# Minibinder variants against a bacterial Rrf2 family transcriptional regulator

Target, an Rrf2 family transcriptional regulator: MRLSKKTEYALRALMYASRFPEGTTFQIRDLAERNGIPKKFLELILLELKNAGMLSSRRGVGGGYLLARRPDSIRSSEIVEVFEGPMAARDRQKGSGRTEKEGASPAVSRLVEEASGAAAAVFSRSTLADLVREEDDATQRRRSNMMYFI

Starting binder: QSLPENYTYEDLAWDLFFQLRHARQDAGASAEEILEMSEEEYEEILAEAEEEIAEELAGLSPEEKRELFQKVLRDFLEAKAAFLASQ

Backbone model:
Amino acid sequence: MRLSKKTEYALRALMYASRFPEGTTFQIRDLAERNGIPKKFLELILLELKNAGMLSSRRGVGGGYLLARRPDSIRSSEIVEVFEGPMAARDRQKGSGRTEKEGASPAVSRLVEEASGAAAAVFSRSTLADLVREEDDATQRRRSNMMYFI
Amino acid sequence: QSLPENYTYEDLAWDLFFQLRHARQDAGASAEEILEMSEEEYEEILAEAEEEIAEELAGLSPEEKRELFQKVLRDFLEAKAAFLASQ
Repeated sequence: MRLSKKTEYALRALMYASRFPEGTTFQIRDLAERNGIPKKFLELILLELKNAGMLSSRRGVGGGYLLARRPDSIRSSEIVEVFEGPMAARDRQKGSGRTEKEGASPAVSRLVEEASGAAAAVFSRSTLADLVREEDDATQRRRSNMMYFI
Repeated sequence: QSLPENYTYEDLAWDLFFQLRHARQDAGASAEEILEMSEEEYEEILAEAEEEIAEELAGLSPEEKRELFQKVLRDFLEAKAAFLASQ
């Protein structure tokens, strides 16, 4: 499975946002620079995340962005589905002779549906907080490997 | 976190344009509605931005202001096109 550029940047943006204390704003310029995300592209992602209720913005001096929900209440599936759509919502034509068309197979369709369901389950049980913790753990392992290598 | 040393008029105009688009969301617009605005509707928001920072822009000639906001709009439309083409 491969996530779109929008989804990847959105996950990284929200992980960055989650590291700030509750109620503390961050600037989009800093987020973009720290994460290597084109600022103007990131802004359109943030528009969607605000629309989804995951971010809030503040105007004026000291303004910026902040998480609208606690990291442990935001499931990874919610973030992914903003940009990819519902993972279980695959539209199939009712009453169509799809097995008559190129690539149509009931068995292959069921296999793909089962795999999609497994992926959706993984995203649903993971929270933004879990992703941040996992990122921190991976960073710590990399530092330990560097010490071993030296 | 400190501001970058070379924060420009372009950055100011862009950031305010962005904030005003988010204010439309506070007033009830969806992200889709904002992305589907006409070029003229974006120009109206940019005119609001220009008015809000008129004092900050007082050192610019009318030509310089026009080019500034034209560039901001062009850059936004390019970013929007790339965003909508993504996926």

All structures, and all verdicts on whether an edit strengthens, weakens or preserves binding, are computed rather than measured.

## D15I

Should the binder carry D15I, its predicted affinity for the target falls sharply. In helix 1, binder D15 forms a salt bridge with target K39 and lies near the like charge of target E43. With isoleucine, no reliable complex is predicted. A hydrophobic, β-branched side chain probably suits these charged surroundings poorly, even though it removes the repulsion.

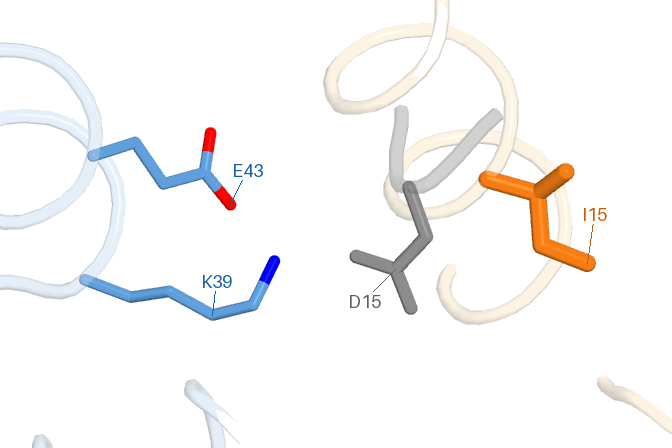
D15I overlaid on the parent pose, with the old side chain in gray, the new one in orange and target K39 and E43 in blue. Throughout, dashed lines are the polar contacts of just the one model drawn; the text goes by what most predictions agree on, which may be fewer bonds.

## Q1H/Q19W/H22Y

Q1H/Q19W/H22Y is expected to weaken binding greatly. Binder Q1, in a loop, has no stable target contact. In helix 1, binder Q19 grazes target R59 and G60, while binder H22 rests against target L47, K50 and Y65 and hydrogen-bonds to the last two. The variant cannot be placed with confidence. Two larger rings may crowd this face, but no single edit can be blamed.

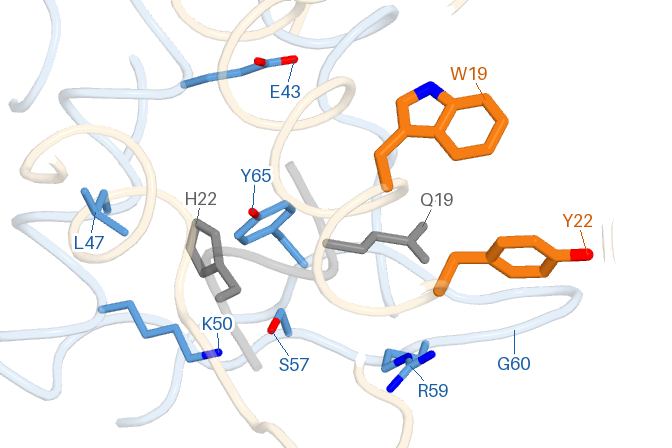
H22Y and Q19W overlaid on the parent pose, near target L47, K50, R59, G60 and Y65.

## D26W

Predicted affinity after D26W stands far below that of the parent sequence. Binder D26, in helix 1, forms a salt bridge with target K50. Tryptophan offers that lysine bulk in place of an opposite charge, which may be why the variant finds no convincing binding mode.

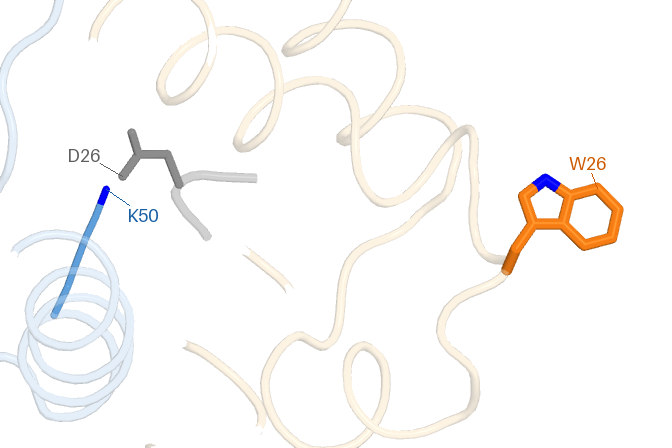
D26W overlaid on the parent pose, beside target K50.

## N6G/H22F/S86A

In a word, the prediction for N6G/H22F/S86A is better. Binder loop position 6 makes no lasting target contact before or after. In helix 1, F22 gives up the histidine's hydrogen bonds, keeps its packing against target L47, K50 and Y65, and adds target S56 and S57. In helix 4, A86 stays against target K6 and F41 and gains a backbone hydrogen bond to K6.

Alanine generally favors helices and glycine lets loops turn more freely, but this variant cannot show which edit helps. It becomes the parent sequence.

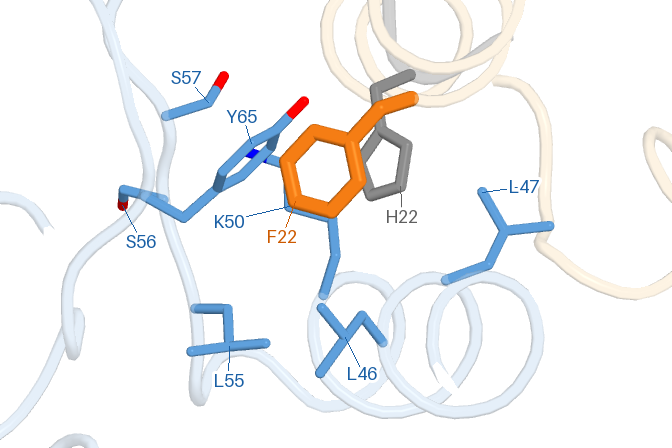
H22F among target L47, K50, S56, S57 and Y65.

## F83E

Should the binder carry F83E, its modelled affinity drops steeply. Binder F83, in helix 4, nestles against target K6, F41, L44 and I45 and makes a backbone hydrogen bond to K6. The glutamate variant has no dependable placement, plausibly because burying a carboxylate on this largely hydrophobic patch is costly.

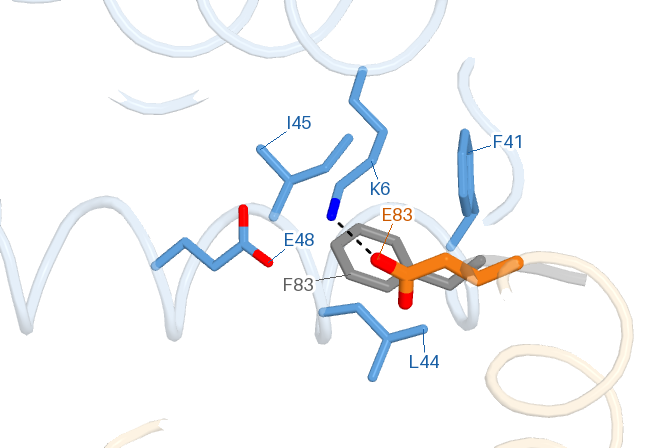
F83E with target K6, F41, L44, I45 and E48.

## F83G

F83G is expected to weaken binding severely. Glycine removes the ring that covers target F41, L44 and I45, and no credible complex results. Lost packing is the likely cause, and glycine's flexibility may also loosen binder helix 4.

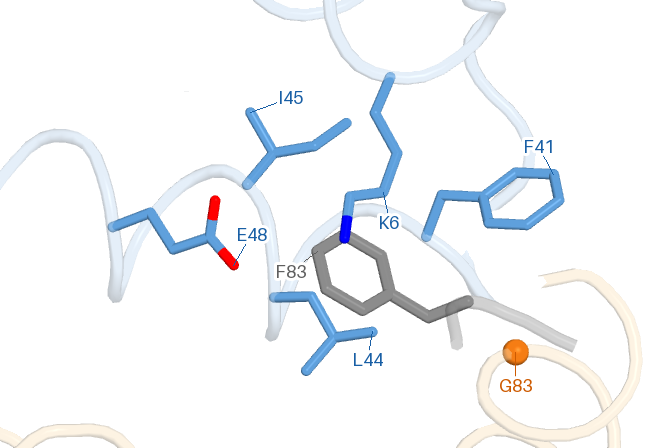
F83G facing target K6, F41, L44, I45 and E48.

## K80E

Computed affinity after K80E stands far below that of the parent sequence. Binder K80, in helix 4, only brushes target L44, yet the glutamate variant cannot be positioned reliably. So slight a contact does not explain the loss. The charge reversal might disturb electrostatics within the binder or between the chains.

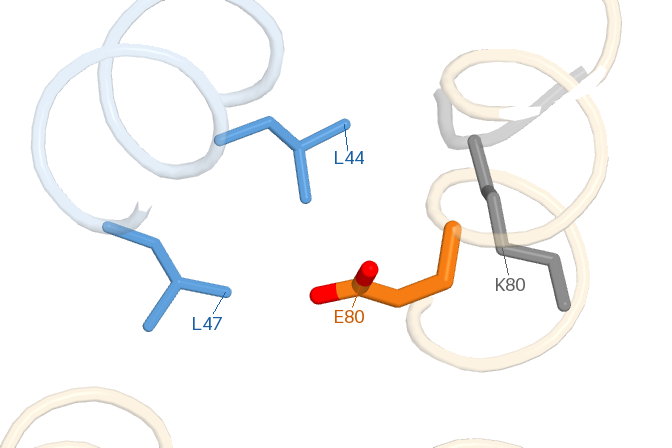
K80E near target L44 and L47.

## F83Q

The short verdict on F83Q is much worse predicted binding. The binder's aromatic contact with target F41, L44 and I45 is removed, and no well-defined complex emerges. Since neutral glutamine fares badly, as glutamate does, the patch seems to need a nonpolar surface as well as an uncharged one.

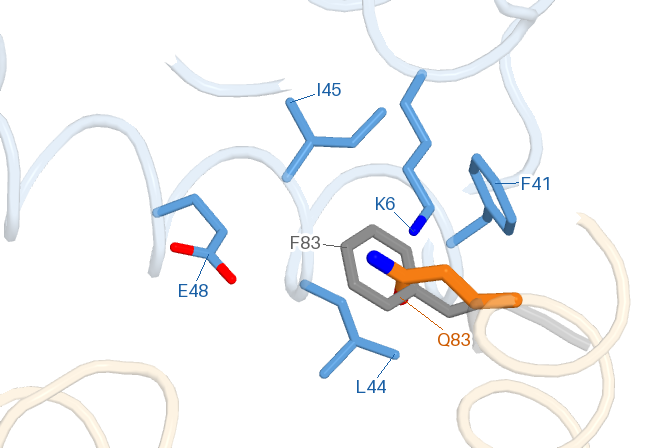
F83Q overlaid on the parent pose, with target K6, F41, L44 and I45.

## D26Y

Should the binder carry D26Y, its predicted affinity falls a long way. The salt bridge to target K50 is no longer possible, and the binder's placement becomes uncertain. Tyrosine's hydroxyl can form hydrogen bonds, but apparently cannot stand in for the compact, charged aspartate.

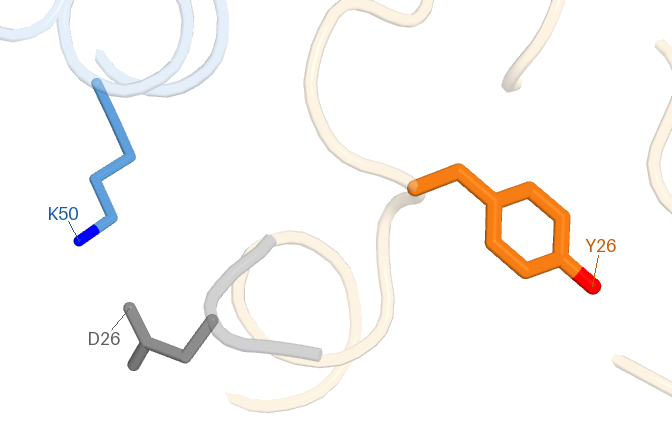
D26Y overlaid on the parent pose, next to target K50.

## F83W

F83W is expected to weaken binding substantially. Binder W83 retains the backbone hydrogen bond to target K6 and the packing against target K6, F41, L44 and I45. It also reaches target E48 and the target's own F83, while binder L35 loses contact with target L47. The larger ring may shift the neighboring helices out of their fit, although the contacts do not clearly account for so large a drop.

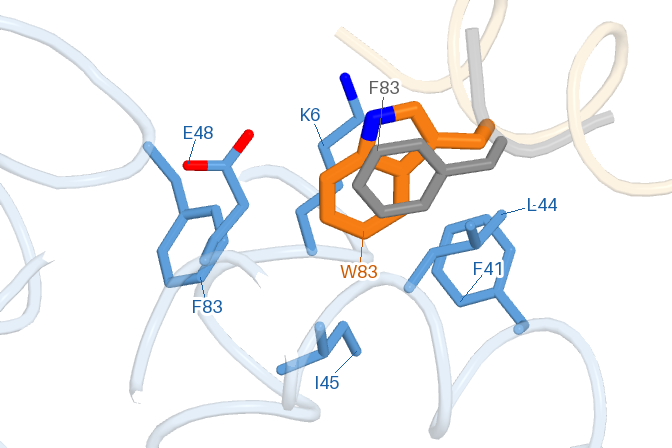
Binder edit F83W among target K6, F41, L44, I45, E48 and F83.

## L20F/L35F/E52Y

Modelled affinity after L20F/L35F/E52Y lies far below that of the parent sequence. Binder L20 (helix 1) skims target R59, binder L35 (helix 2) leans on target L47, and binder E52 (helix 3) forms a salt bridge with target R59. With aromatic rings at all three, there is no trustworthy bound structure. Crowding or the lost charge pair could be responsible, but the effects cannot be separated.

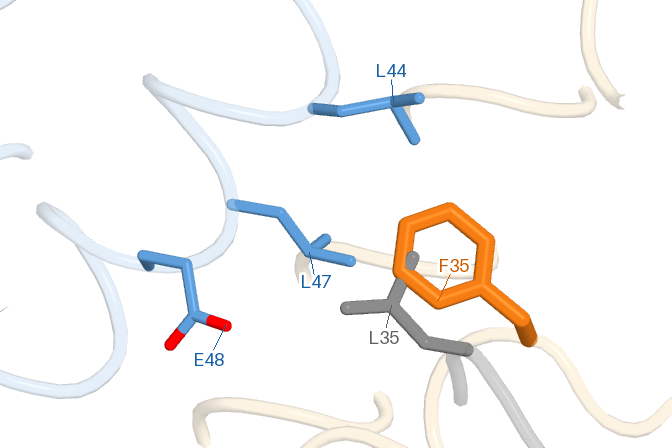
L35F overlaid on the parent pose, near target L44, L47 and E48.

## D26H

Summed up briefly, the prediction for D26H is much worse. Histidine is mostly uncharged at neutral pH, so it is a poor salt-bridge partner for target K50, and the variant settles into no clear binding mode. All three replacements point to a need for negative charge at binder position 26, though each also adds a ring, so size may matter too.

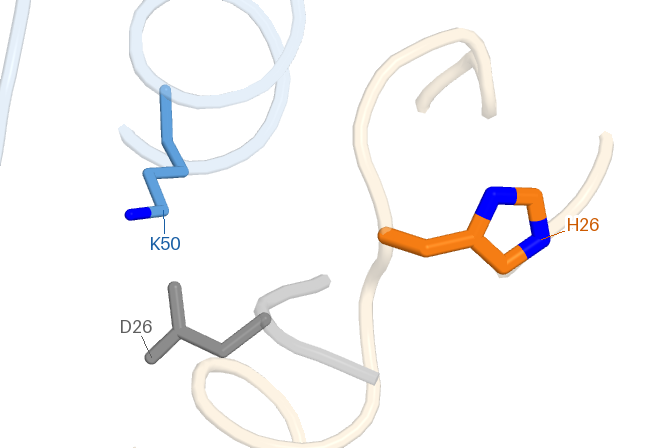
D26H overlaid on the parent pose, alongside target K50.

## R21L

Should the binder carry R21L, its predicted affinity rises sharply. Binder R21, in helix 1, has only glancing contact with target E43, L44 and L47, whereas leucine packs against L47. A compact nonpolar side chain probably suits the target's two leucines better than a long, charged one.

Elsewhere, binder F18 trades target I28 and Y65 for L44, binder F83 reaches target E48, and binder D11 loses its salt bridge with target R29. This variant becomes the parent sequence.

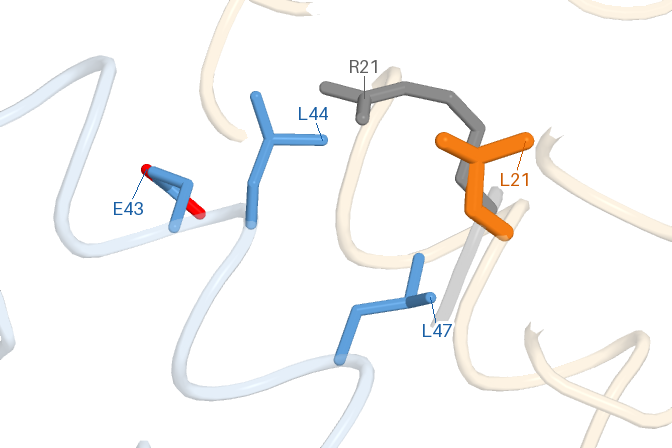
R21L with target E43, L44 and L47.

## A31R

A31R is expected to weaken binding markedly. Binder A31, in helix 2, sits against target E48 and N51, with a backbone hydrogen bond to N51. Arginine forms a salt bridge with E48 but loses N51, and binder W14 loses its hydrogen bond to target E43.

Binder D11, L12 and F18 gain contacts with target R29, V61 and L47, respectively, without making up the difference. A small side chain may be what lets helix 2 approach the target closely.

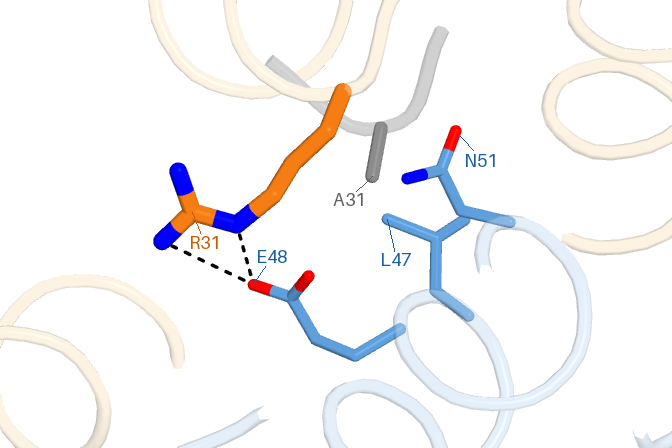
A31R beside target L47, E48 and N51.

## F22H

Predicted affinity after F22H stands above that of the parent sequence. The restored histidine gives up contact with target L46, stays against target L47, K50, S57 and Y65, and hydrogen-bonds to Y65. Binder F83 also picks up contact with target F83.

A ring that both packs and hydrogen-bonds seems to suit this partly polar site. This suggests that the gain from N6G/H22F/S86A comes from N6G, S86A or both, although R21L has since changed the surroundings. F22H is carried into the parent sequence.

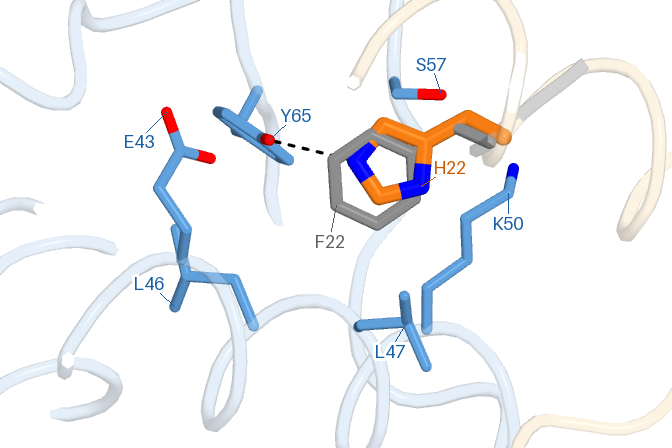
F22H among target L46, L47, K50, S57 and Y65.

## I34W

In short, I34W is predicted to be far worse. Binder I34, in helix 2, only just reaches target L47 in the parent sequence. Tryptophan spreads over target L44, L47 and E48 and hydrogen-bonds to E48. Binder L21 also gains packing with target L47, and binder H22 a backbone hydrogen bond to target K50. These added contacts do not explain the loss, though accommodating the large ring might strain the binder's fold.

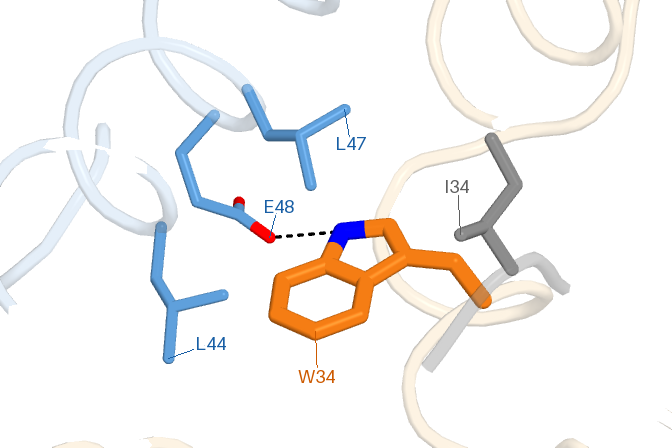
I34W with target L44, L47 and E48.

## D15E

Should the binder carry D15E, its predicted affinity holds about steady. The longer side chain leaves both the salt bridge with target K39 and the like charge of target E43, and merely grazes target G62. Binder L21 gains contact with target L47.

Lost attraction and relieved repulsion may cancel. The salt bridge thus looks dispensable, and the D15I penalty more likely reflects isoleucine's shape or hydrophobicity, or the loss of negative charge. The parent sequence keeps D15.

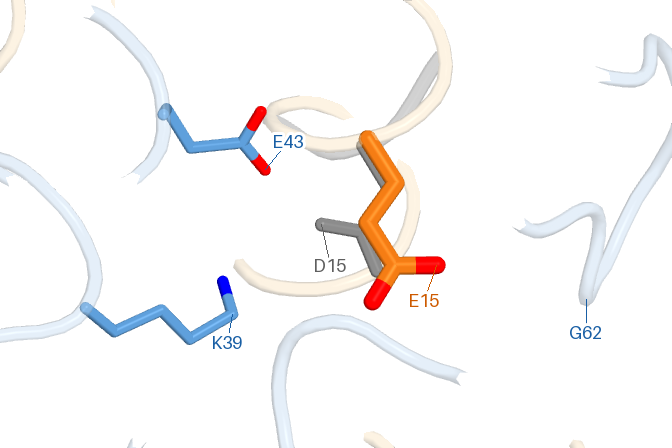
D15E near target K39, E43 and G62.

## N6G/R21L/S86A

The best design overall carries N6G/R21L/S86A and is predicted to bind far better than the starting binder.

Final sequence: QSLPEGYTYEDLAWDLFFQLLHARQDAGASAEEILEMSEEEYEEILAEAEEEIAEELAGLSPEEKRELFQKVLRDFLEAKAAFLAAQ

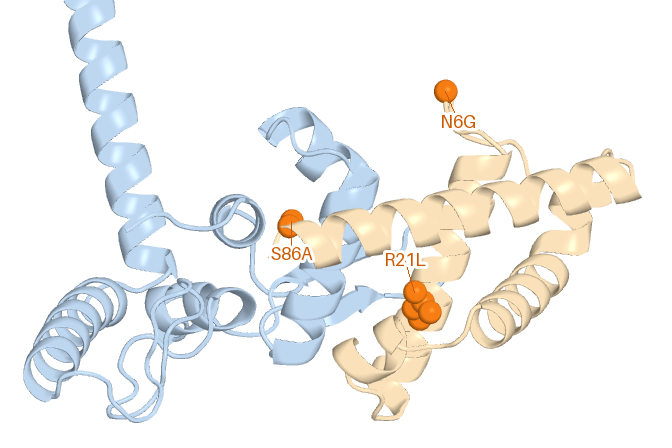
The whole final complex, with the target in pale blue, the binder in pale orange and the side chains that differ from the start as orange spheres.

## What this target wants from a binder

The predictions favor nonpolar side chains of the proper size against target F41, L44, I45 and L47. Binder position 83 does best with phenylalanine, far ahead of glycine, glutamine, glutamate and tryptophan. Leucine is strongly preferred to arginine at binder position 21, near target L47, although that contact comes and goes between models.

Around this patch, they favor matched polar groups: binder D26 opposite target K50, binder H22 hydrogen-bonded to target Y65, and either acidic residue at binder position 15. They also favor keeping the binder's small A31 against target N51, and its K80 for less clear reasons. Binder G6 and A86 are supported only as a pair.

The final interface also pairs binder W14 and F18 with target E43, binder Q19 and E52 with target R59, binder Q25 with target L47 and K50, and binder D75 and A79 with target K40. None of these is tested alone.

The predictions argue against rings at binder position 26, isoleucine at 15, a charge reversal at 80 and much bulkier side chains at 31, 34 or 83. Those enlarged side chains all make new interactions yet sharply lower predicted affinity, so extra contacts alone are a poor guide to a better design.